# Fitting an antibody to a DUF4115 domain

A binder to this site on a DUF4115 domain-containing protein from *Deinococcus* must cover exposed aromatic and aliphatic groups while accommodating the charged side chains and strand backbone among them. Burying the nonpolar groups is generally favorable, but burying polar ones is costly unless they find partners.

Target sequence: MTIRFAGQSWVRVTDREGQVLYEGVPPVGSVVKYPPGVSVRAGNAGAVQVRVGGGPEQAMGGAGQVVTRQY

Starting antibody Fv: VH: QVQLVQSGAEVKKPGASVKVSCKASGYNFTIREINWVRQATGQGLEWMGGMKPLFDYAGYAQKFQGRVTMTTNTAISTAYMELSSLRSEDTAVYYCVRVGFYDNGDSFSAVPVPWGQGTLVTVSS VL: QSVLTQPPSASGTPGQRVTISCSGSSSNIGGDYRSWYQQLPGTAPKLLIYSNNQRPSGVPDRFSGSKSGTSASLAIGGLQSEDEADYYCAAPYYSDILRTVFGGGTRLTVL

Computed backbone of the complex, before any changes:
Amino acid sequence: MTIRFAGQSWVRVTDREGQVLYEGVPPVGSVVKYPPGVSVRAGNAGAVQVRVGGGPEQAMGGAGQVVTRQY
Amino acid sequence: QVQLVQSGAEVKKPGASVKVSCKASGYNFTIREINWVRQATGQGLEWMGGMKPLFDYAGYAQKFQGRVTMTTNTAISTAYMELSSLRSEDTAVYYCVRVGFYDNGDSFSAVPVPWGQGTLVTVSS
Amino acid sequence: QSVLTQPPSASGTPGQRVTISCSGSSSNIGGDYRSWYQQLPGTAPKLLIYSNNQRPSGVPDRFSGSKSGTSASLAIGGLQSEDEADYYCAAPYYSDILRTVFGGGTRLTVL
Repeated sequence: MTIRFAGQSWVRVTDREGQVLYEGVPPVGSVVKYPPGVSVRAGNAGAVQVRVGGGPEQAMGGAGQVVTRQY
Repeated sequence: QVQLVQSGAEVKKPGASVKVSCKASGYNFTIREINWVRQATGQGLEWMGGMKPLFDYAGYAQKFQGRVTMTTNTAISTAYMELSSLRSEDTAVYYCVRVGFYDNGDSFSAVPVPWGQGTLVTVSS
Repeated sequence: QSVLTQPPSASGTPGQRVTISCSGSSSNIGGDYRSWYQQLPGTAPKLLIYSNNQRPSGVPDRFSGSKSGTSASLAIGGLQSEDEADYYCAAPYYSDILRTVFGGGTRLTVL
């Protein structure tokens, strides 16, 4: 899966074992790849664009919305 | 226990450069930001810039743009701050600090914690 | 960019309660939260309060924080001679990198 940070957002990415893989505010425009099964928590969910496999890129939620999603 | 341990004090002449190191332990170095903050004797705390190790990305206060470089060596969990073209007003204690994040439920707060012990850099003519 | 204003000095006698104010602008993301640091002479700043009013483990409960609007306050009850230090408030400011905005500091004297 890939995450593209289209705008400023605080994010926390954790793996299935609960280990934090990242916590902070990524640079706008950056793209990061993660294995399937991560949990992503975002402070500005509309700015965080996620692609799973060959599927479409989708926002985690609305602008300014605090969202946690399991992927 | 999270710790940041800095290199020792340095004495420099005007026009020289200094490179301060900050070795992190007790957490995964790449998952959090490191900031650099300095303090001249009897003065307040001055933010210089920060580094996002995962992205190899640094940003600097405008005052230091062009004179400062912040880098990391992730293999040894170490951050570096290099300041060039030193002047007497650069005499200060230089701190590295990790950016802590606290989830408040509907928002978050970011707080510099913990701090390194500080590195005195003296620039004397 | 946020500017945080603190009184340059404060004083009290042992056993009294002292407050230190901090007023300033809001941050642009992540909420407008204040933190407070104690700096004893010759040492690095130590975190006293985060998220406006939360106390880290090991900080005595006589230290407390509050915030109303853009004004934050640190209160020190049961003042002791070892509380003589510089106190800084701080808030985040978000740009292309996370920045911490510090107040100018308050020198507390215990008389």

Residues are numbered sequentially along each chain, not by an antibody scheme, and binder positions are marked VH or VL. All structures and binding effects described here are computed, not measured.

## 1. VH K52V

In CDR-H2, VH K52 hydrogen-bonds to the backbone of target V25 and lies against P27. With valine, the modelled interaction is essentially unchanged, and the starting design remains the running best. The P27 contact survives, but the hydrogen bond goes, as does the contact of VH F55 with target V32. Gains elsewhere, including VH F101 against target V25, may compensate.

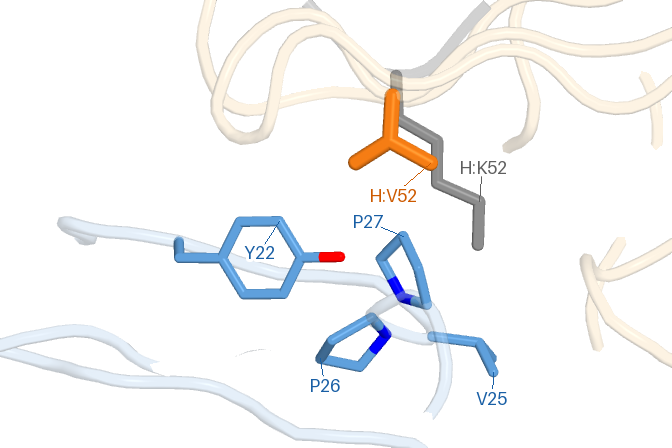
VH K52V near target Y22, V25, P26 and P27, with the old side chain gray, the new one orange and target residues blue. These views use one predicted model apiece and draw its polar contacts as dashes; the text goes by what most predictions agree on, which may be fewer bonds.

## 2. VH R32K

VH R32, in CDR-H1, forms a salt bridge with target E23. Lysine leaves the modelled interaction about level and is not kept. The salt bridge persists, suggesting that either cation serves, although VH I31 loses its backbone hydrogen bond to target E23.

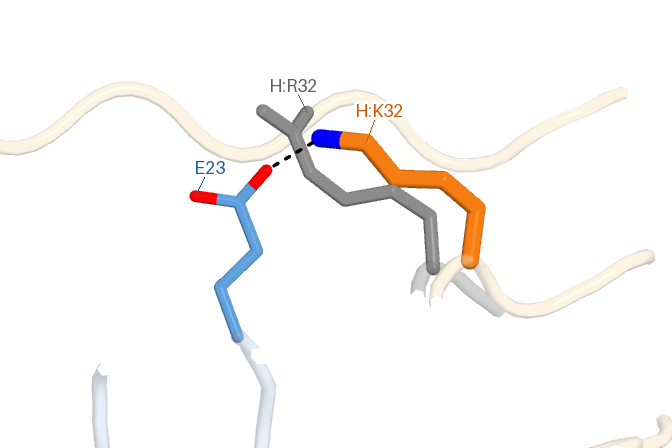
VH R32K beside target E23.

## 3. VH I31W/K52M/F101I

VH I31 rests along target V20, L21 and Y22 and bonds to the E23 backbone. VH K52 meets target V25 and P27, while VH F101, in CDR-H3, covers target W10, E23 and G24. The modelled interaction gets much weaker. Tryptophan shifts to target Q19, V20 and L21 without the backbone bond, methionine keeps only P27, and isoleucine only E23. Lost strand pairing and aromatic contact are plausible causes, but their shares cannot be separated.

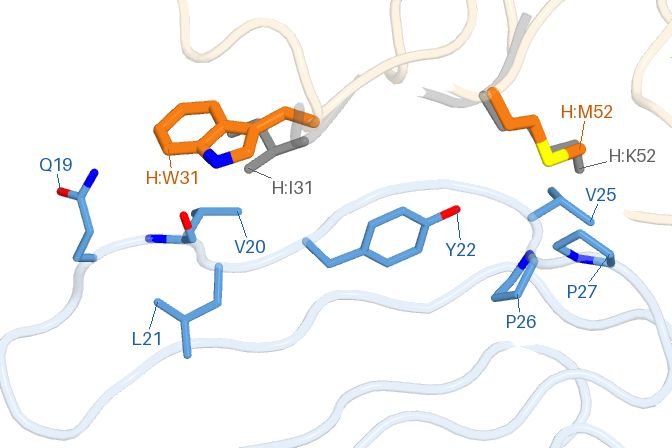
VH I31W/K52M with target Q19, V20, L21, Y22, V25, P26 and P27.

## 4. VH K52L/F55L/S107W

Next to VH K52 and its contacts with target V25 and P27, VH F55 spreads over target Y22, P26, P27, S30 and V32. VH S107, in CDR-H3, only grazes target V66. These mutations make the modelled interaction far weaker. The variant cannot be placed reliably on the target, so contacts offer no explanation.

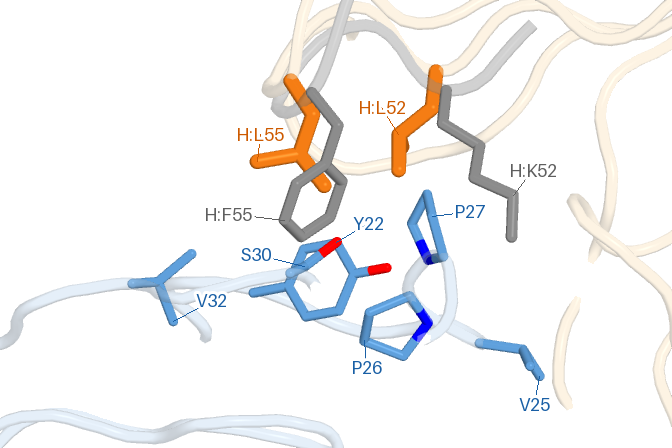
VH F55L/K52L with target Y22, V25, P26, P27, S30 and V32.

## 5. VH F101Y

This mutation adds a hydroxyl to the ring lying against target W10, E23 and G24. The modelled interaction gets stronger, and the variant becomes the running best. Tyrosine touches the same residues, so the contacts do not explain the gain. A ring with a polar tip may suit the border between a tryptophan and a carboxylate.

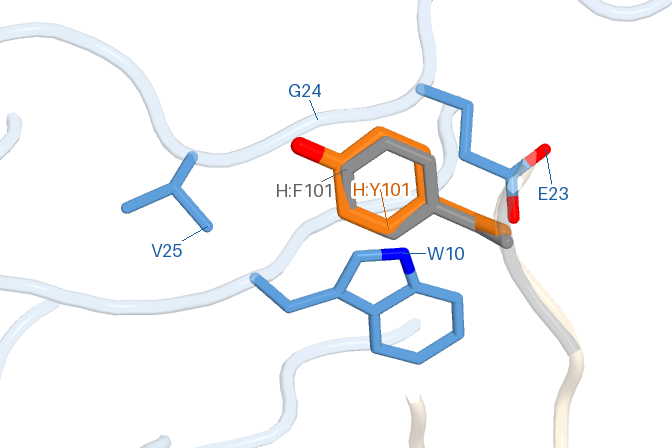
VH F101Y with target W10, E23, G24 and V25.

## 6. VH F55L

Leucine alone now replaces the CDR-H2 ring that spans target Y22, P26, P27, S30 and V32. The result is a much weaker modelled interaction. Leucine reaches only P27, and VH I31 loses its backbone bond to target E23, although VL D96 gains contact with target P27. Hydrophobicity seems insufficient here: the patch probably needs a broad, flat face.

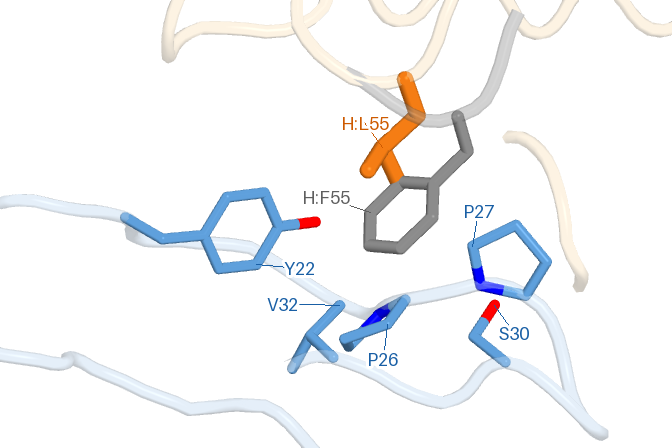
VH F55L with target Y22, P26, P27, S30 and V32.

## 7. VL S95N

In CDR-L3, VL S95 makes a backbone hydrogen bond to target Q8. The modelled interaction holds steady with asparagine, and the running best stands. The bond remains, and VL I29 gains contact with target V25. A main-chain bond plausibly accepts either small polar side chain.

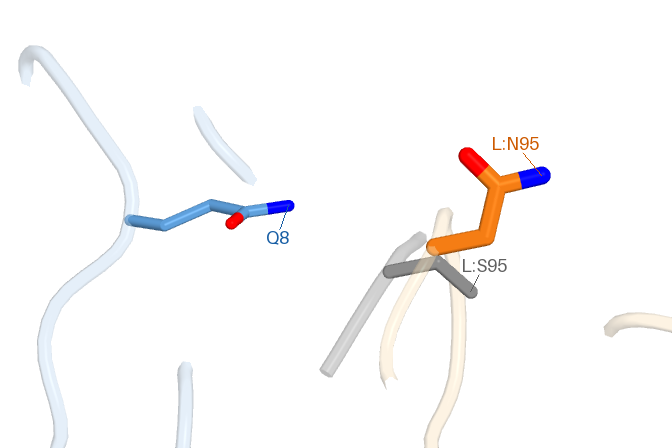
VL S95N beside target Q8.

## 8. VH G105E

VH G105, in CDR-H3, hydrogen-bonds through its backbone to target R41. When glutamate replaces it, the modelled interaction gets weaker. The backbone bond is preserved, but no salt bridge to the arginine appears. The contacts leave the loss unexplained, though the loop may need glycine's conformational freedom.

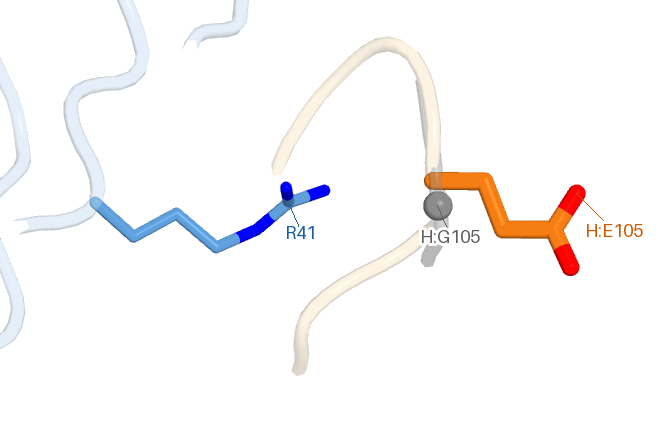
VH G105E beside target R41.

## 9. VH I31T

In the running best, VH I31 touches target L21 and Y22 and pairs with the E23 backbone. Threonine makes the modelled interaction stronger and is carried forward. It retains the backbone bond and now lies against target V20 and L21. Still β-branched, but smaller and more polar, it may fit an exposed strand edge better.

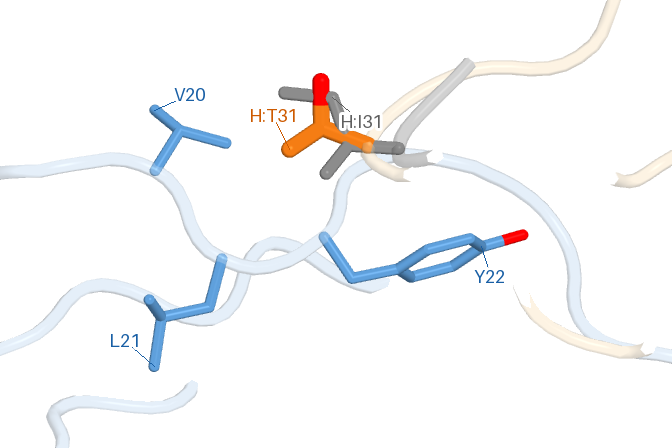
VH I31T with target V20, L21 and Y22.

## 10. VH G105S

Serine replaces the glycine whose backbone binds target R41. The modelled interaction weakens sharply. That bond disappears, serine merely brushes target R12, and VH D103 loses its salt bridge to target R12. Other contacts rearrange, with VH D106 reaching target R41 and VL L98 reaching target G24. Since serine fares worse than the larger glutamate, loop geometry is a likelier cause than bulk alone.

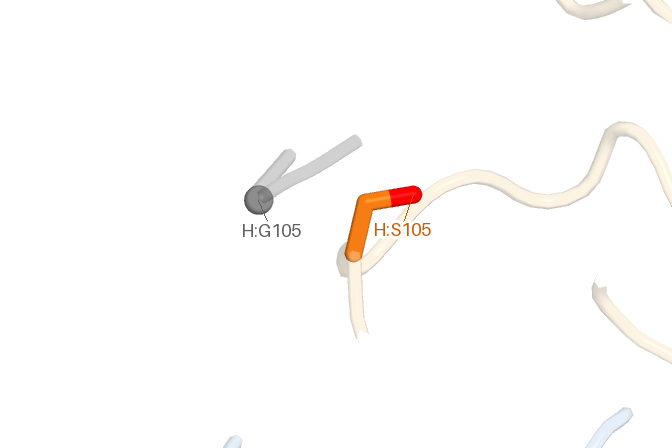
VH G105S, with the old binder laid onto the new pose and no target residue close enough to draw.

## 11. VH R32Y/E33A and VL Q54K

VH R32 supplies the salt bridge to target E23, whereas neither VH E33 nor VL Q54, in CDR-L2, touches the target consistently. Together, the mutations leave the modelled interaction much weaker. No dependable binding geometry emerges, and the loss cannot be assigned to any one change.

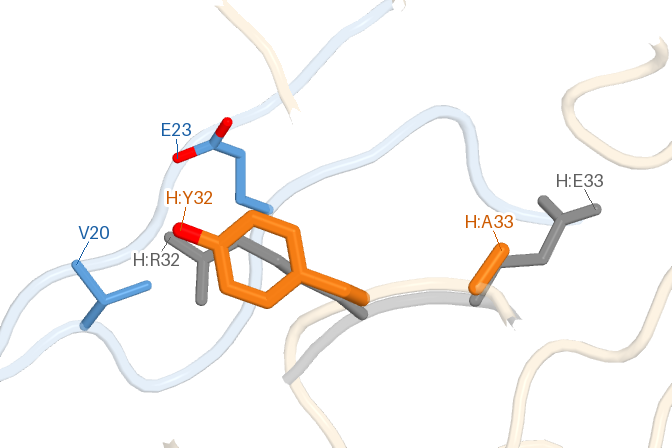
VH R32Y/E33A near target V20 and E23, with the variant laid onto the earlier design's pose.

## 12. VH F55L

The ring covering target Y22, P26, P27, S30 and V32 is again exchanged for leucine, now with VH T31 present. Once more the modelled interaction gets far weaker. Only the P27 contact remains, and with no losses elsewhere, the uncovered patch is the likely cause.

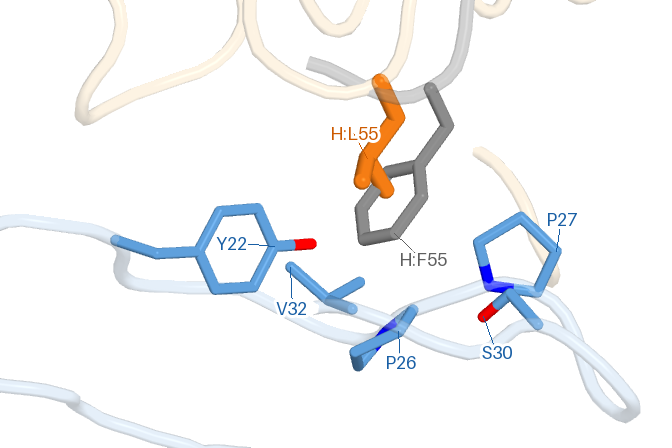
VH F55L with target Y22, P26, P27, S30 and V32.

## 13. VH R32Y/F108Y and VL I97S

VH R32 pairs with target E23, and VH F108, in CDR-H3, contacts target W10, G43 and V66. VL I97, in CDR-L3, has no lasting target contact. The modelled interaction gets stronger, and all three mutations enter the running best.

VH Y32 lies against target E23 and hydrogen-bonds to it. VH Y108 keeps target W10 and G43 but leaves V66, and VL S97 stays off the target. VH T31 adds contact with target Y22 and a hydrogen bond to the L21 backbone, while VH D103 nestles against target R12. No single mutation can be credited, but the E23 salt bridge appears replaceable, and R32Y alone is unlikely to explain round 11.

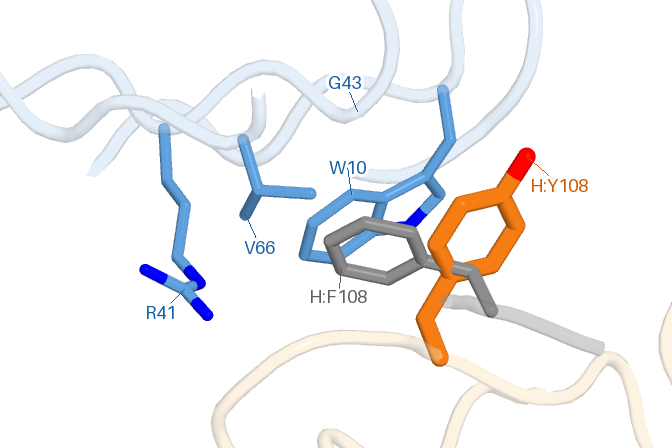
VH F108Y with target W10, R41, G43 and V66.

## 14. VH Y101Q/D103E/D106E

Within CDR-H3, VH Y101 covers target W10, E23 and G24. VH D103 touches target W10 and forms salt bridges with R12 and R41, while VH D106 skims target R41 and V66. A weaker modelled interaction follows. Glutamine offers only a backbone bond to target E23, VH E103 loses steady contact, and VH E106 just reaches target R12. VH Y32 also loses its hydrogen bond. The longer acid may misplace the charge, though removing the ring could matter as much.

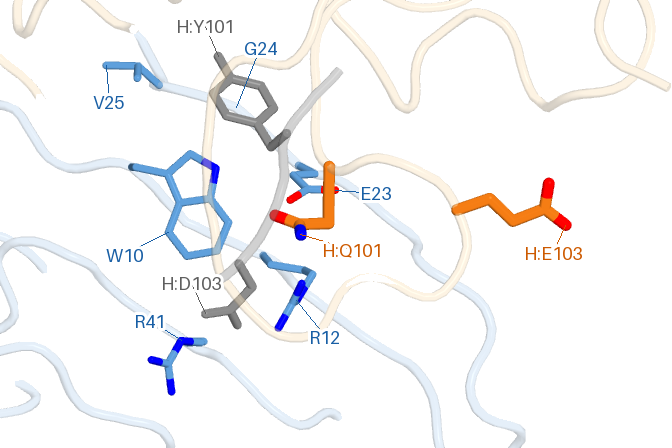
VH Y101Q/D103E with target W10, R12, E23, G24, V25 and R41.

## 15. VH F55L/D106G/Y108N

VH F55 covers the patch around target Y22 and P27, VH D106 lightly touches target R41 and V66, and VH Y108 meets target W10 and G43. The modelled interaction becomes much weaker, and the variant's placement is too uncertain to interpret. F55L could suffice, given rounds 6 and 12, so little is learned about the other mutations.

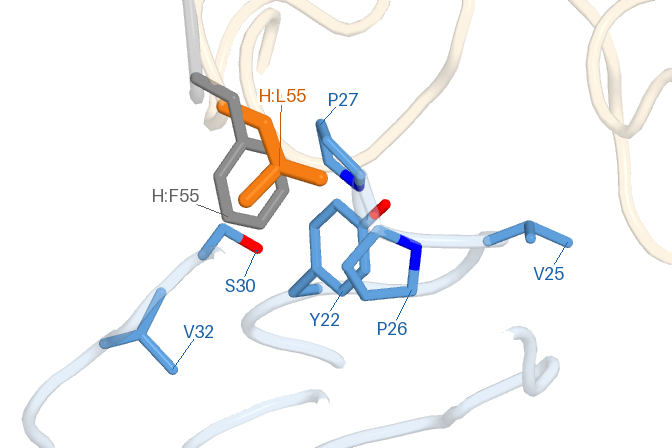
VH F55L near target Y22, V25, P26, P27, S30 and V32, with the variant laid onto the earlier design's pose.

## What the target asks of a binder

The best design overall comes from round 13 and carries VH I31T/R32Y/F101Y/F108Y and VL I97S. Its interface is confidently predicted, and its modelled interaction is much stronger than the starting design's.

Final antibody Fv: VH: QVQLVQSGAEVKKPGASVKVSCKASGYNFTTYEINWVRQATGQGLEWMGGMKPLFDYAGYAQKFQGRVTMTTNTAISTAYMELSSLRSEDTAVYYCVRVGYYDNGDSYSAVPVPWGQGTLVTVSS VL: QSVLTQPPSASGTPGQRVTISCSGSSSNIGGDYRSWYQQLPGTAPKLLIYSNNQRPSGVPDRFSGSKSGTSASLAIGGLQSEDEADYYCAAPYYSDSLRTVFGGGTRLTVL

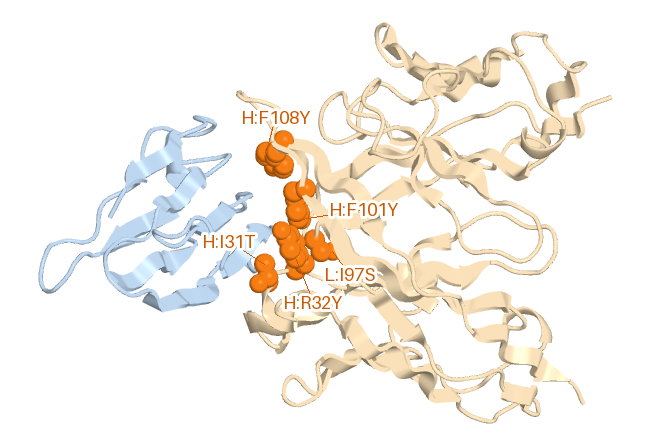
The final complex, with the target pale blue, the binder pale orange and side chains that differ from the start as orange spheres.

The predictions favor aromatic cover in two places: phenylalanine at VH 55 over the target Y22–P27 patch, and rings at VH 101 and 108 against target W10, with tyrosine preferred at 101. Along the target V20–E23 strand, they favor a small polar threonine at VH 31 and a partner for E23 at VH 32, either a cation or, in the final combination, tyrosine. Target R12 and R41 are best served, among the designs tried, by aspartate at VH 103 and glycine at VH 105.

VH 52 and VL 95 tolerate the single substitutions tested. The predictions argue most clearly against leucine at VH 55 and against adding a side chain at VH 105. Combinations that remove the ring at VH 101, alongside a bulkier VH 31 or a longer acid at VH 103, are also disfavored.